Fitting a minibinder to a bacterial TIGR04255 family protein

The surface this binder covers is mostly a run of loops and short strands, bordered by helices, on a bacterial TIGR04255 family protein. It offers a mix of nonpolar side chains, polar groups and exposed backbone.

The target sequence: MYVFEIITPGTWLESEDRDWSWKIGNLLQSLKSQYFEANLALNLFTEARSARPSFADRENWERDAQRRSEIRQEVEQEYGGFPGHEHWDELHFETEVRFKREKWSNGFQPREFEHNLPFVYARVFLYAIDSFDKFFGVLSREEGTPQILAELHAQLGEAFPDLRGVRNTAQHLEDRSRGLGTGRNPKPLDLKPVENNMVSAPNGGVLILNSLNGSKYGSTMADGHYGEVDVSPESMERLQKILQQTLEVFEWHGPKQHGPNA

The starting 84-residue binder: MRFALDLDLADGSPIEITYEPGSGFLARALRVRKPRDLSEEFRRVEDIEELDLPDEEYIRRVRALIEAVRPAAGLSRVSIERVD

Structure prediction before any mutation:
């Protein structure tokens, strides 16, 4: 489990303007909240990816086959023995429904849930960093904040160059899955070349959505380029450095605070 | 164990995808620039990836599946081989 710590240099911001101190303090708290959510998502993502090869387990597969056979016999007895071939589809359907319901009631996840968990957590990480970036943008433009915040915001953009494009695709899959771009009347995407360790398409022509390349969550963006956001401790370290420096540019009163809390 | 899937689009443009079986990536990788309702074909990819098959049988089944979708996906050529 990863815990990316942060030290707030005091308890409240030094300012003669209490409304400003309140506003900036709320923005800094929002940054910390999204930072901790990204760290949480990283841990959940890492756990979901490492936890199991559940579908490759032959012993589970054989156990399920045996249980399906037992349930099939029960269903056939309810028909009064073998009811003829014209009922085979009904018997199979009822058997599968009963088997699946029994398995779920015993706490086993549907395959669709298990397969999707890493992608759900990767998107939580993506959305937390995107929200962090948006709060940071507001903070850097607030009157009276140090000018160095604009440089720190630029460093965030350099750390996550595909952030907005990947996030926008994740929230517009209804268009992207049809090969369409942005807007109310979207146009077909011009699918740009892709070259990485997973895909080589030097002339383009491939649409990639909701993909994992190792720890890198990726999708074709609205401009037709494939983009990635790395769900990793290295990404969190870059975010930690930026947040720590951001907190340190302000003047603070009161004892310093160590986060996250116990 | 990794596999390479080599595809040509109808216009001859090449695509190569390298993946591990059981990742679900093959079903996502077959979502080409002419998306159509291929849900039945992609469902069959999940069935193949659930099995612990020898390489030659896995390749045979995946090839048969991809050949079934090749016209709808706008592909002119498909091949698959183990690469590790």
């Amino acid at each position: 489990m990863y815990v990316f710590e942060i030290i707030t240099p005091g308890t409240w911001l030094e300012s003669e303007d209490r409304d400003w101190s309140w506003k900036i303090g709320n923005l800094l708290q929002s940054l910390k909240s999204q930072y901790f959510e990204a760290n949480l998502a990283l841990n959940l993502f890492t756990e979901a990816r490492s936890a199991r090869p559940s579908f490759a387990d032959r012993e589970n597969w054989e156990r399920d086959a045996q249980r399906r056979s037992e349930i099939r016999q029960e269903v056939e007895q309810e028909y009064g023995g073998f009811p003829g071939h014209e009922h085979w589809d009904e018997l199979h359907f009822e058997t599968e429904v009963r088997f699946k319901r029994e398995k779920w009631s015993n706490g086993f996840q549907p395959r669709e849930f298990e397969h999707n968990l890493p992608f759900v957590y990767a998107r939580v990480f993506l959305y937390a960093i995107d929200s962090f970036d948006k709060f940071f943008g507001v903070l850097s433009r607030e009157e009276g904040t140090p000018q160095i915040l604009a440089e720190l915001h630029a460093q965030l953009g350099e750390a996550f160059p595909d952030l907005r494009g990947v996030r926008n695709t994740a929230q517009h899959l209804e268009d992207r899955s049809r090969g369409l771009g942005t807007g109310r009347n979207p146009k077909p995407l011009d699918l740009k070349p892709v070259e990485n360790n997973m895909v080589s398409a030097p002339n383009g022509g491939v649409l990639i959505l909701n993909s994992l390349n190792g720890s890198k969550y990726g999708s074709t963006m609205a401009d037709g380029h494939y983009g990635e956001v790395d769900v990793s401790p290295e990404s969190m370290e870059r975010l930690q450095k930026i947040l720590q420096q951001t907190l340190e540019v302000f003047e603070w009163h009161g004892p310093k605070q160590h986060g996250p809390n116990a | 164990m990794r596999f390479a899937l080599d595809l040509d689009l109808a216009d001859g443009s090449p695509i190569e995808i390298t993946y591990e079986p059981g990742s679900g990536f093959l079903a996502r990788a077959l979502r080409v620039r002419k998306p159509r309702d291929l849900s039945e074909e992609f469902r069959r990819v999940e069935d193949i990836e659930e099995l612990d098959l020898p390489d030659e049988e896995y390749i045979r089944r995946v090839r048969a599946l991809i050949e079934a979708v090749r016209p709808a996906a706008g592909l002119s050529r498909v091949s698959i081989e183990r690469v590790d």

Nothing here is measured in a lab: structures and outcomes alike are computed predictions. Each design adds substitutions to the running best, initially the starting binder. Target residues are labelled as such, and all others belong to the binder.

Problem: Would Ile17Met, Arg33Gln and Pro35Asn hurt the binder's grip on the target?

Solution: No, binding is predicted to hold steady. In the second strand, Met17 rests against target Val199, which isoleucine only brushed. Loop position 35 loses target Arg178, position 33 stays marginal, and the binder shifts. The starting binder remains the running best.

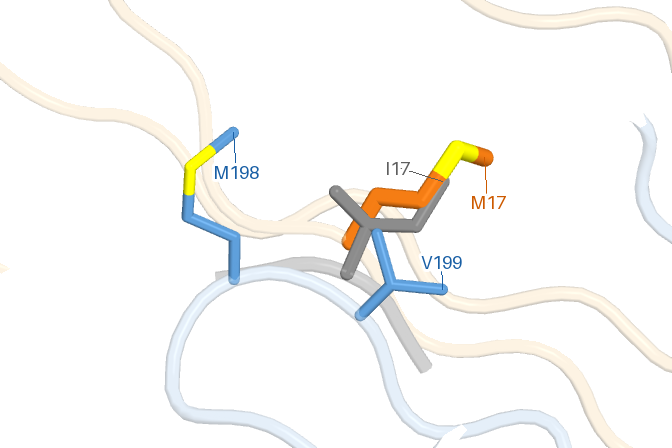
Ile17Met beside target Met198 and Val199, with the old side chain gray, the new one orange and target residues blue. The close-ups each come from a single predicted structure, whose polar contacts are dashed; the text goes by what most predictions agree on, which may be fewer bonds.

Problem: What would you expect from Ala10Glu?

Solution: Expect much stronger binding. Neither residue at this loop position holds a target contact, so the cause is unclear. The binder does resettle: Ala29 and Arg31 gain backbone hydrogen bonds with target Leu209 and Leu207, and Leu30 meets target Val206. This becomes the running best.

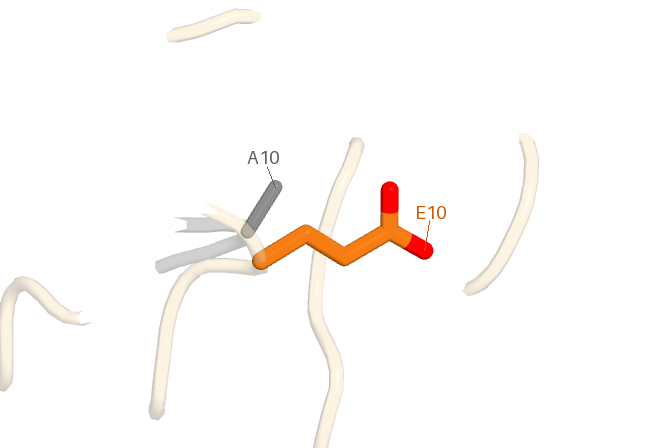
Ala10Glu, with no target residue close enough to draw.

Problem: Do Ile15Gln, Ser23His and Arg28Asn leave binding increased, decreased or unchanged?

Solution: Sharply decreased, in the prediction, and the binder cannot be placed reliably. Previously, strand residue Ile15 lay against target Val206, while Arg28 in the first helix touched target Phe119 and hydrogen-bonded to the backbone of target Asn210. Making the first polar or shortening the second could be costly. Loop residue Ser23 had no lasting contact.

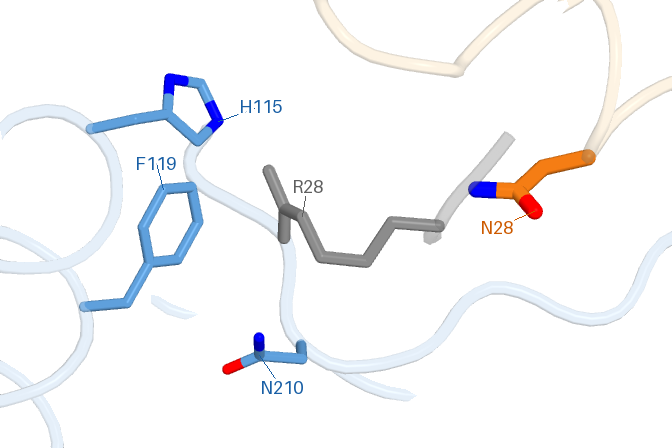
Arg28Asn overlaid on the earlier pose, near target His115, Phe119 and Asn210.

Problem: Which binds more strongly, Lys34Arg or the running best?

Solution: The running best, by a wide predicted margin. Loop residue Lys34 leans on target Gly205, and arginine loses that contact. The charge is unchanged, so the bulkier tip may fit poorly in this setting.

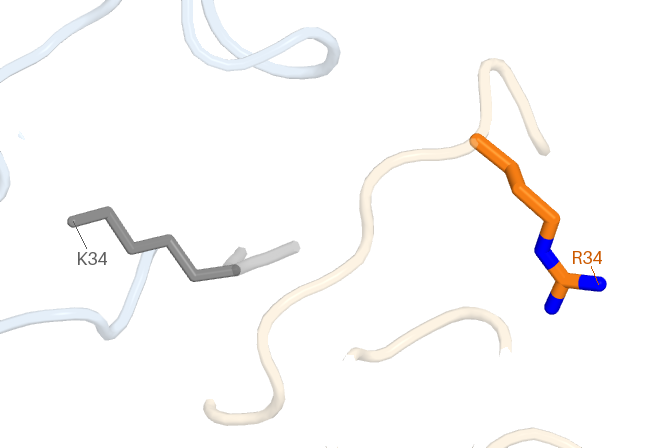
Lys34Arg, with no target residue near enough to show.

Problem: Does combining Gly22Ala, Phe25Met and Arg28Lys enhance binding?

Solution: No, predicted binding falls steeply. In the first helix, Phe25 spans target Met198, Val199 and Ser211, whereas methionine keeps only the first. Lys28 lacks arginine's hydrogen bond to target Asn210, and loop position 22 stops grazing target His115. Losing the broad aromatic ring and the hydrogen bond may both matter.

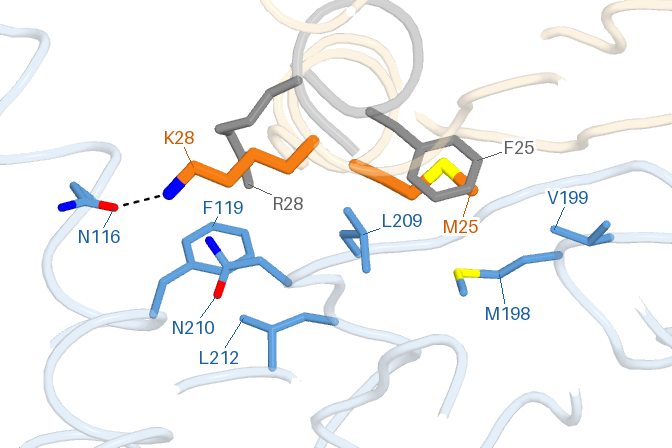
Arg28Lys and Phe25Met among target Phe119, Met198, Val199 and Asn210.

Problem: Would Pro14Val hurt the binder's grip?

Solution: Yes, it is predicted to weaken binding greatly, leaving no dependable bound arrangement. Pro14, in the second strand, sits against target Pro202. Its ring may help shape the backbone in this version of the binder.

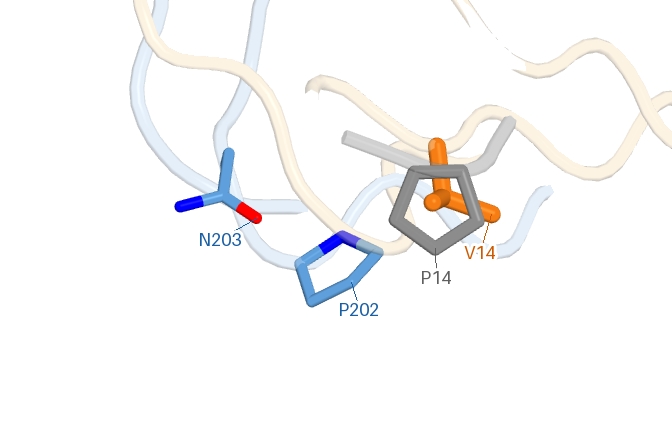
Pro14Val overlaid on the earlier pose, beside target Pro202 and Asn203.

Problem: What would you expect from Ile15Leu, Ser23His and Arg31Val?

Solution: Expect much weaker binding. Leu15 still meets target Val206 and His23 skims target Phe119, but loop residue Val31 touches target Leu207 without the former backbone hydrogen bond. The binder shifts, losing the Ala29 backbone bond and contacts from Ser13 and Leu30. New contacts from Pro35 to target Arg178 and Asp47 to target Arg111 apparently cannot compensate.

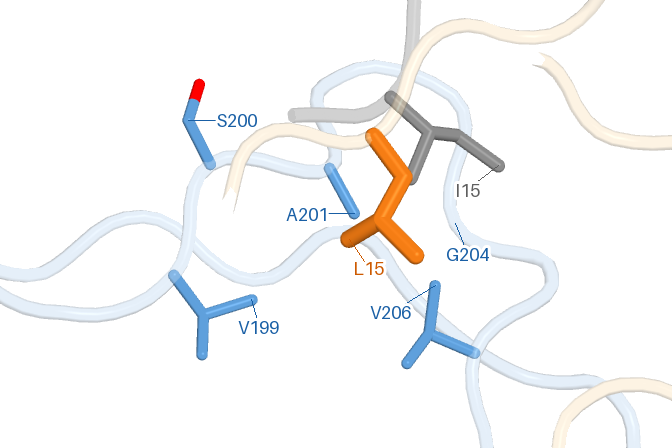
Ile15Leu near target Val199, Ala201 and Val206.

Problem: Is binding increased, decreased or unchanged by Arg33Pro, Glu46Arg and Ile66Met?

Solution: Greatly decreased, as modelled, with no trustworthy placement. Arg33 had hydrogen-bonded to the backbones of target Arg178 and Gly205 and lain against target Leu191 and Leu207. The other positions, in the second and third helices, had no steady contacts, so suspicion falls on the proline.

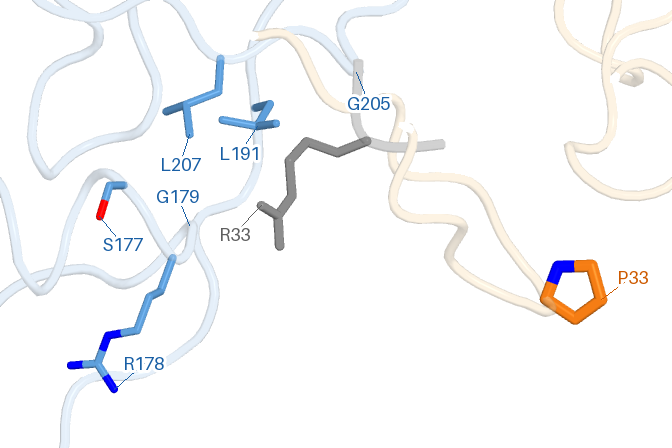
Arg33Pro overlaid on the earlier pose, near target Arg178, Leu191, Gly205 and Leu207.

Problem: How does Arg33Pro alone rank against the running best?

Solution: The running best is predicted to bind far more strongly. Proline has neither a backbone NH nor arginine's polar tip, and both hydrogen bonds disappear, leaving it resting on target Gly205. The binder shifts and Lys34 loses its contact, while Pro35 reaches target Arg178 and Glu50 forms a salt bridge with target Arg111.

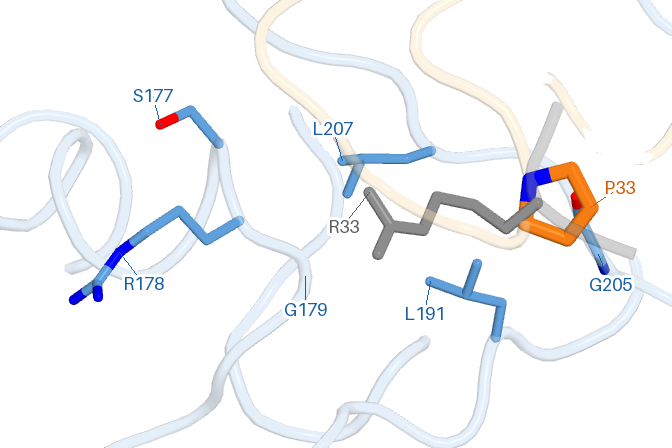
Arg33Pro with target Arg178, Leu191, Gly205 and Leu207.

Problem: Does combining Pro14Val, Glu16Arg and Lys34Arg enhance binding?

Solution: Yes, predicted binding improves, although two of these substitutions were damaging alone. Val14 only grazes target Ser200 and Pro202, strand residue Arg16 keeps the backbone bond to target Ser200, and Arg34 retains target Gly205. Thr18 gains packing against target Met198 as Ser13 leaves target Asn203. The charge reversal at 16 may change what the other positions tolerate, but it is not tested alone. All three enter the running best.

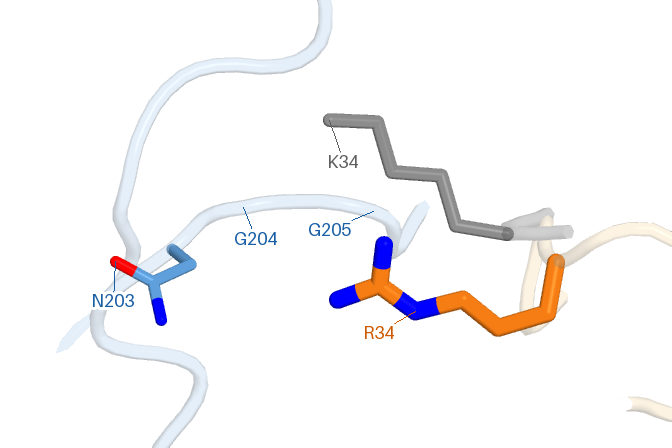
Lys34Arg beside target Asn203, Gly204 and Gly205.

Problem: Would Phe25Val, Arg28Lys and Glu50Asp hurt the binder's grip?

Solution: Yes, severely, according to the prediction, which finds no convincing pose. Arg28 was only brushing the target and loop residue Glu50 had no stable contact. The likeliest explanation is that valine is too small to cover the patch beneath Phe25.

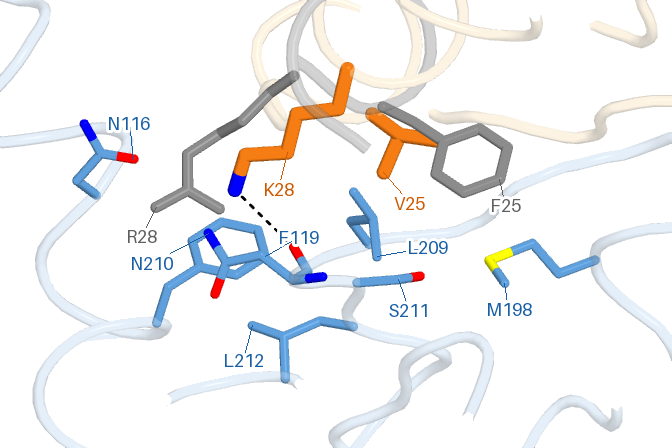
Arg28Lys and Phe25Val near target Phe119, Met198, Leu209 and Ser211.

Problem: What would you expect from Leu9Phe, Ala27Ser and Arg33Pro?

Solution: Expect stronger binding. Pro33 gives up the backbone bond to target Gly205 but keeps target Leu191. Arg33 already lacked its bond to target Arg178, so proline may now cost less. Positions 9 and 27, in the first strand and first helix, make no steady target contact before or after. Elsewhere, Ser13 regains target Asn203, and Val14 settles against target Pro202 and hydrogen-bonds through its backbone to target Asn203. No single substitution can be credited, and all three join the running best.

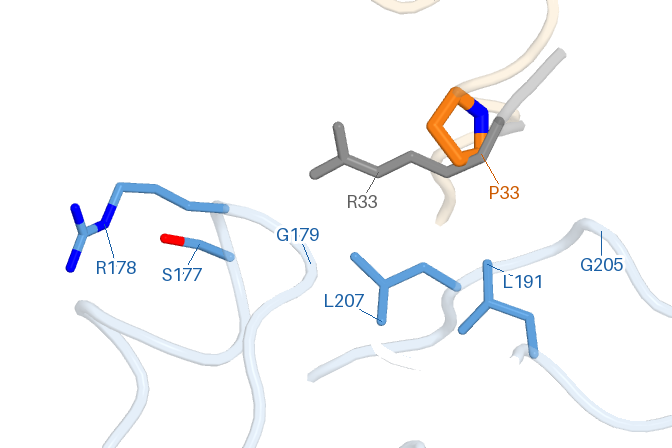
Arg33Pro amid target Arg178, Leu191, Gly205 and Leu207.

Problem: Do Ser13Asn, Arg16Gly and Arg31Met leave binding increased, decreased or unchanged?

Solution: Heavily decreased, by prediction. Strand residue Asn13 scarcely reaches target Asn203, and Val14 loses its bond there. Met31 holds target Leu207 but cannot replace arginine's hydrogen bond to the backbone of target Ser177. Gly16 keeps its backbone bond, though its flexibility may loosen the strand.

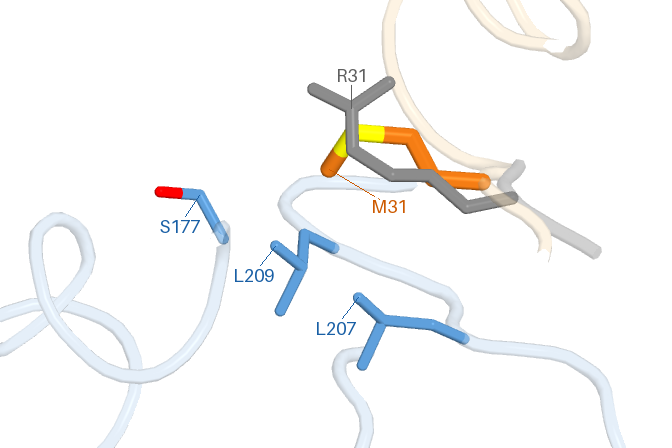
Arg31Met beside target Ser177, Leu207 and Leu209.

Problem: Which binds more strongly, the running best or a design with Arg16Thr, Arg28Leu and Leu30Ile?

Solution: The running best is predicted to be stronger. Thr16 preserves the backbone bond, and loop residue Ile30 sits closer to target Val206 and Ile208 than leucine did. However, nonpolar Leu28 loses arginine's hydrogen bond and close packing with target His115, which may outweigh that gain.

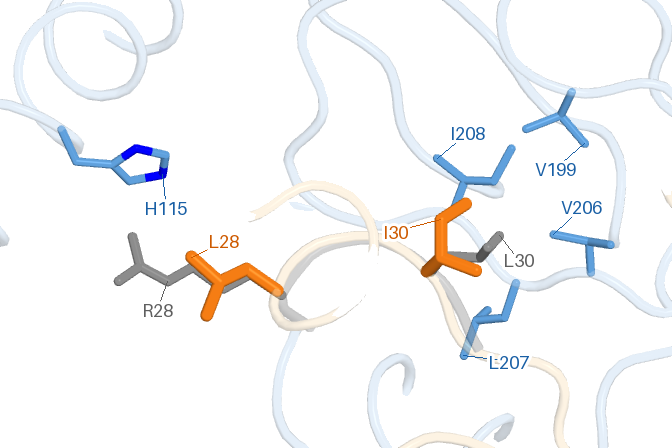
Leu30Ile and Arg28Leu with target His115, Val206 and Ile208.

Problem: Does combining Ile15Trp, Ile17Lys and Arg31Lys enhance binding?

Solution: No, modelled binding drops sharply and the binder's position becomes uncertain. Tryptophan may crowd target Ala201 and Val206, where Ile15 fitted. Lys17 would bring charge near target Met198, and the shorter Lys31 might miss target Ser177.

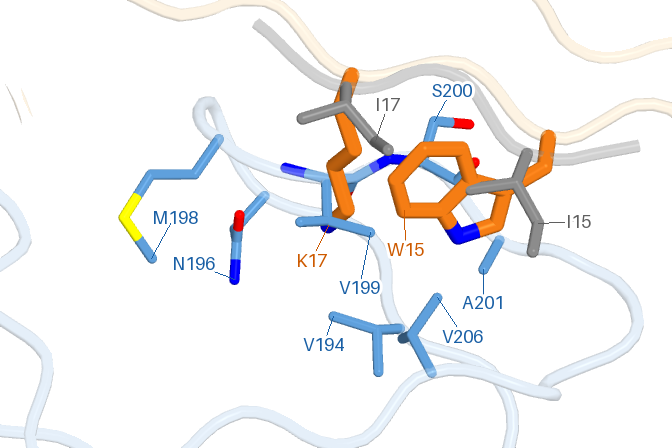
Ile15Trp and Ile17Lys overlaid on the earlier pose, near target Met198, Ala201 and Val206.

Problem: Would Ser13Lys, Ile15Phe and Pro33Lys hurt the binder's grip?

Solution: Yes, a large loss is predicted. Lys13 has little contact with target Asn203, and Arg31 loses its bond to target Ser177. Yet Phe15 adds a contact with target Gly205, Lys33 trades target Leu191 for a backbone bond to that glycine, Leu30 meets target Val206, and Glu50 pairs with target Arg111. These mixed changes do not readily explain so large a drop.

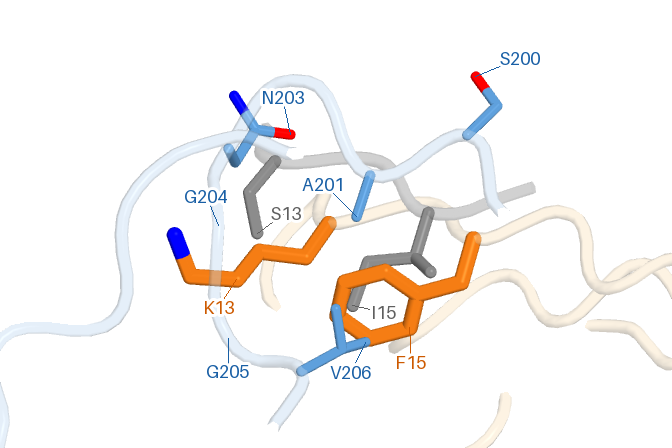
Ile15Phe and Ser13Lys near target Ala201, Asn203, Gly205 and Val206.

The best design overall carries Leu9Phe, Ala10Glu, Pro14Val, Glu16Arg, Ala27Ser, Arg33Pro and Lys34Arg. It is predicted to bind far better than the starting binder, with a confidently modelled interface.

Its sequence: MRFALDLDFEDGSVIRITYEPGSGFLSRALRVPRPRDLSEEFRRVEDIEELDLPDEEYIRRVRALIEAVRPAAGLSRVSIERVD

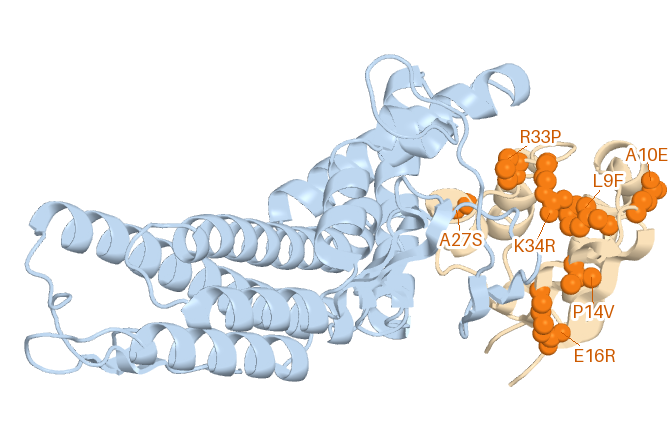
The final complex, with the target pale blue, the binder pale orange and side chains that differ from the start as orange spheres.

The predictions favor a binder that pairs backbone with backbone: positions 16 and 18 with target Ser200 and Met198, and positions 29 and 31 with target Leu209 and Leu207. Around those bonds they favor a small serine at 13, a medium-sized nonpolar isoleucine at 15, an aromatic ring at 25, and arginines at 28 and 31 that reach target His115 and Ser177. These side-chain preferences are inferred from substitutions made in groups.

They disfavor designs that make position 15 polar or bulky, remove the ring at 25 or replace either arginine, and gaining a salt bridge to target Arg111 rescues no design. Val14, Pro33 and Arg34 depend on context: each lowers predicted binding when introduced alone, so they are best kept with the substitutions that accompany them here.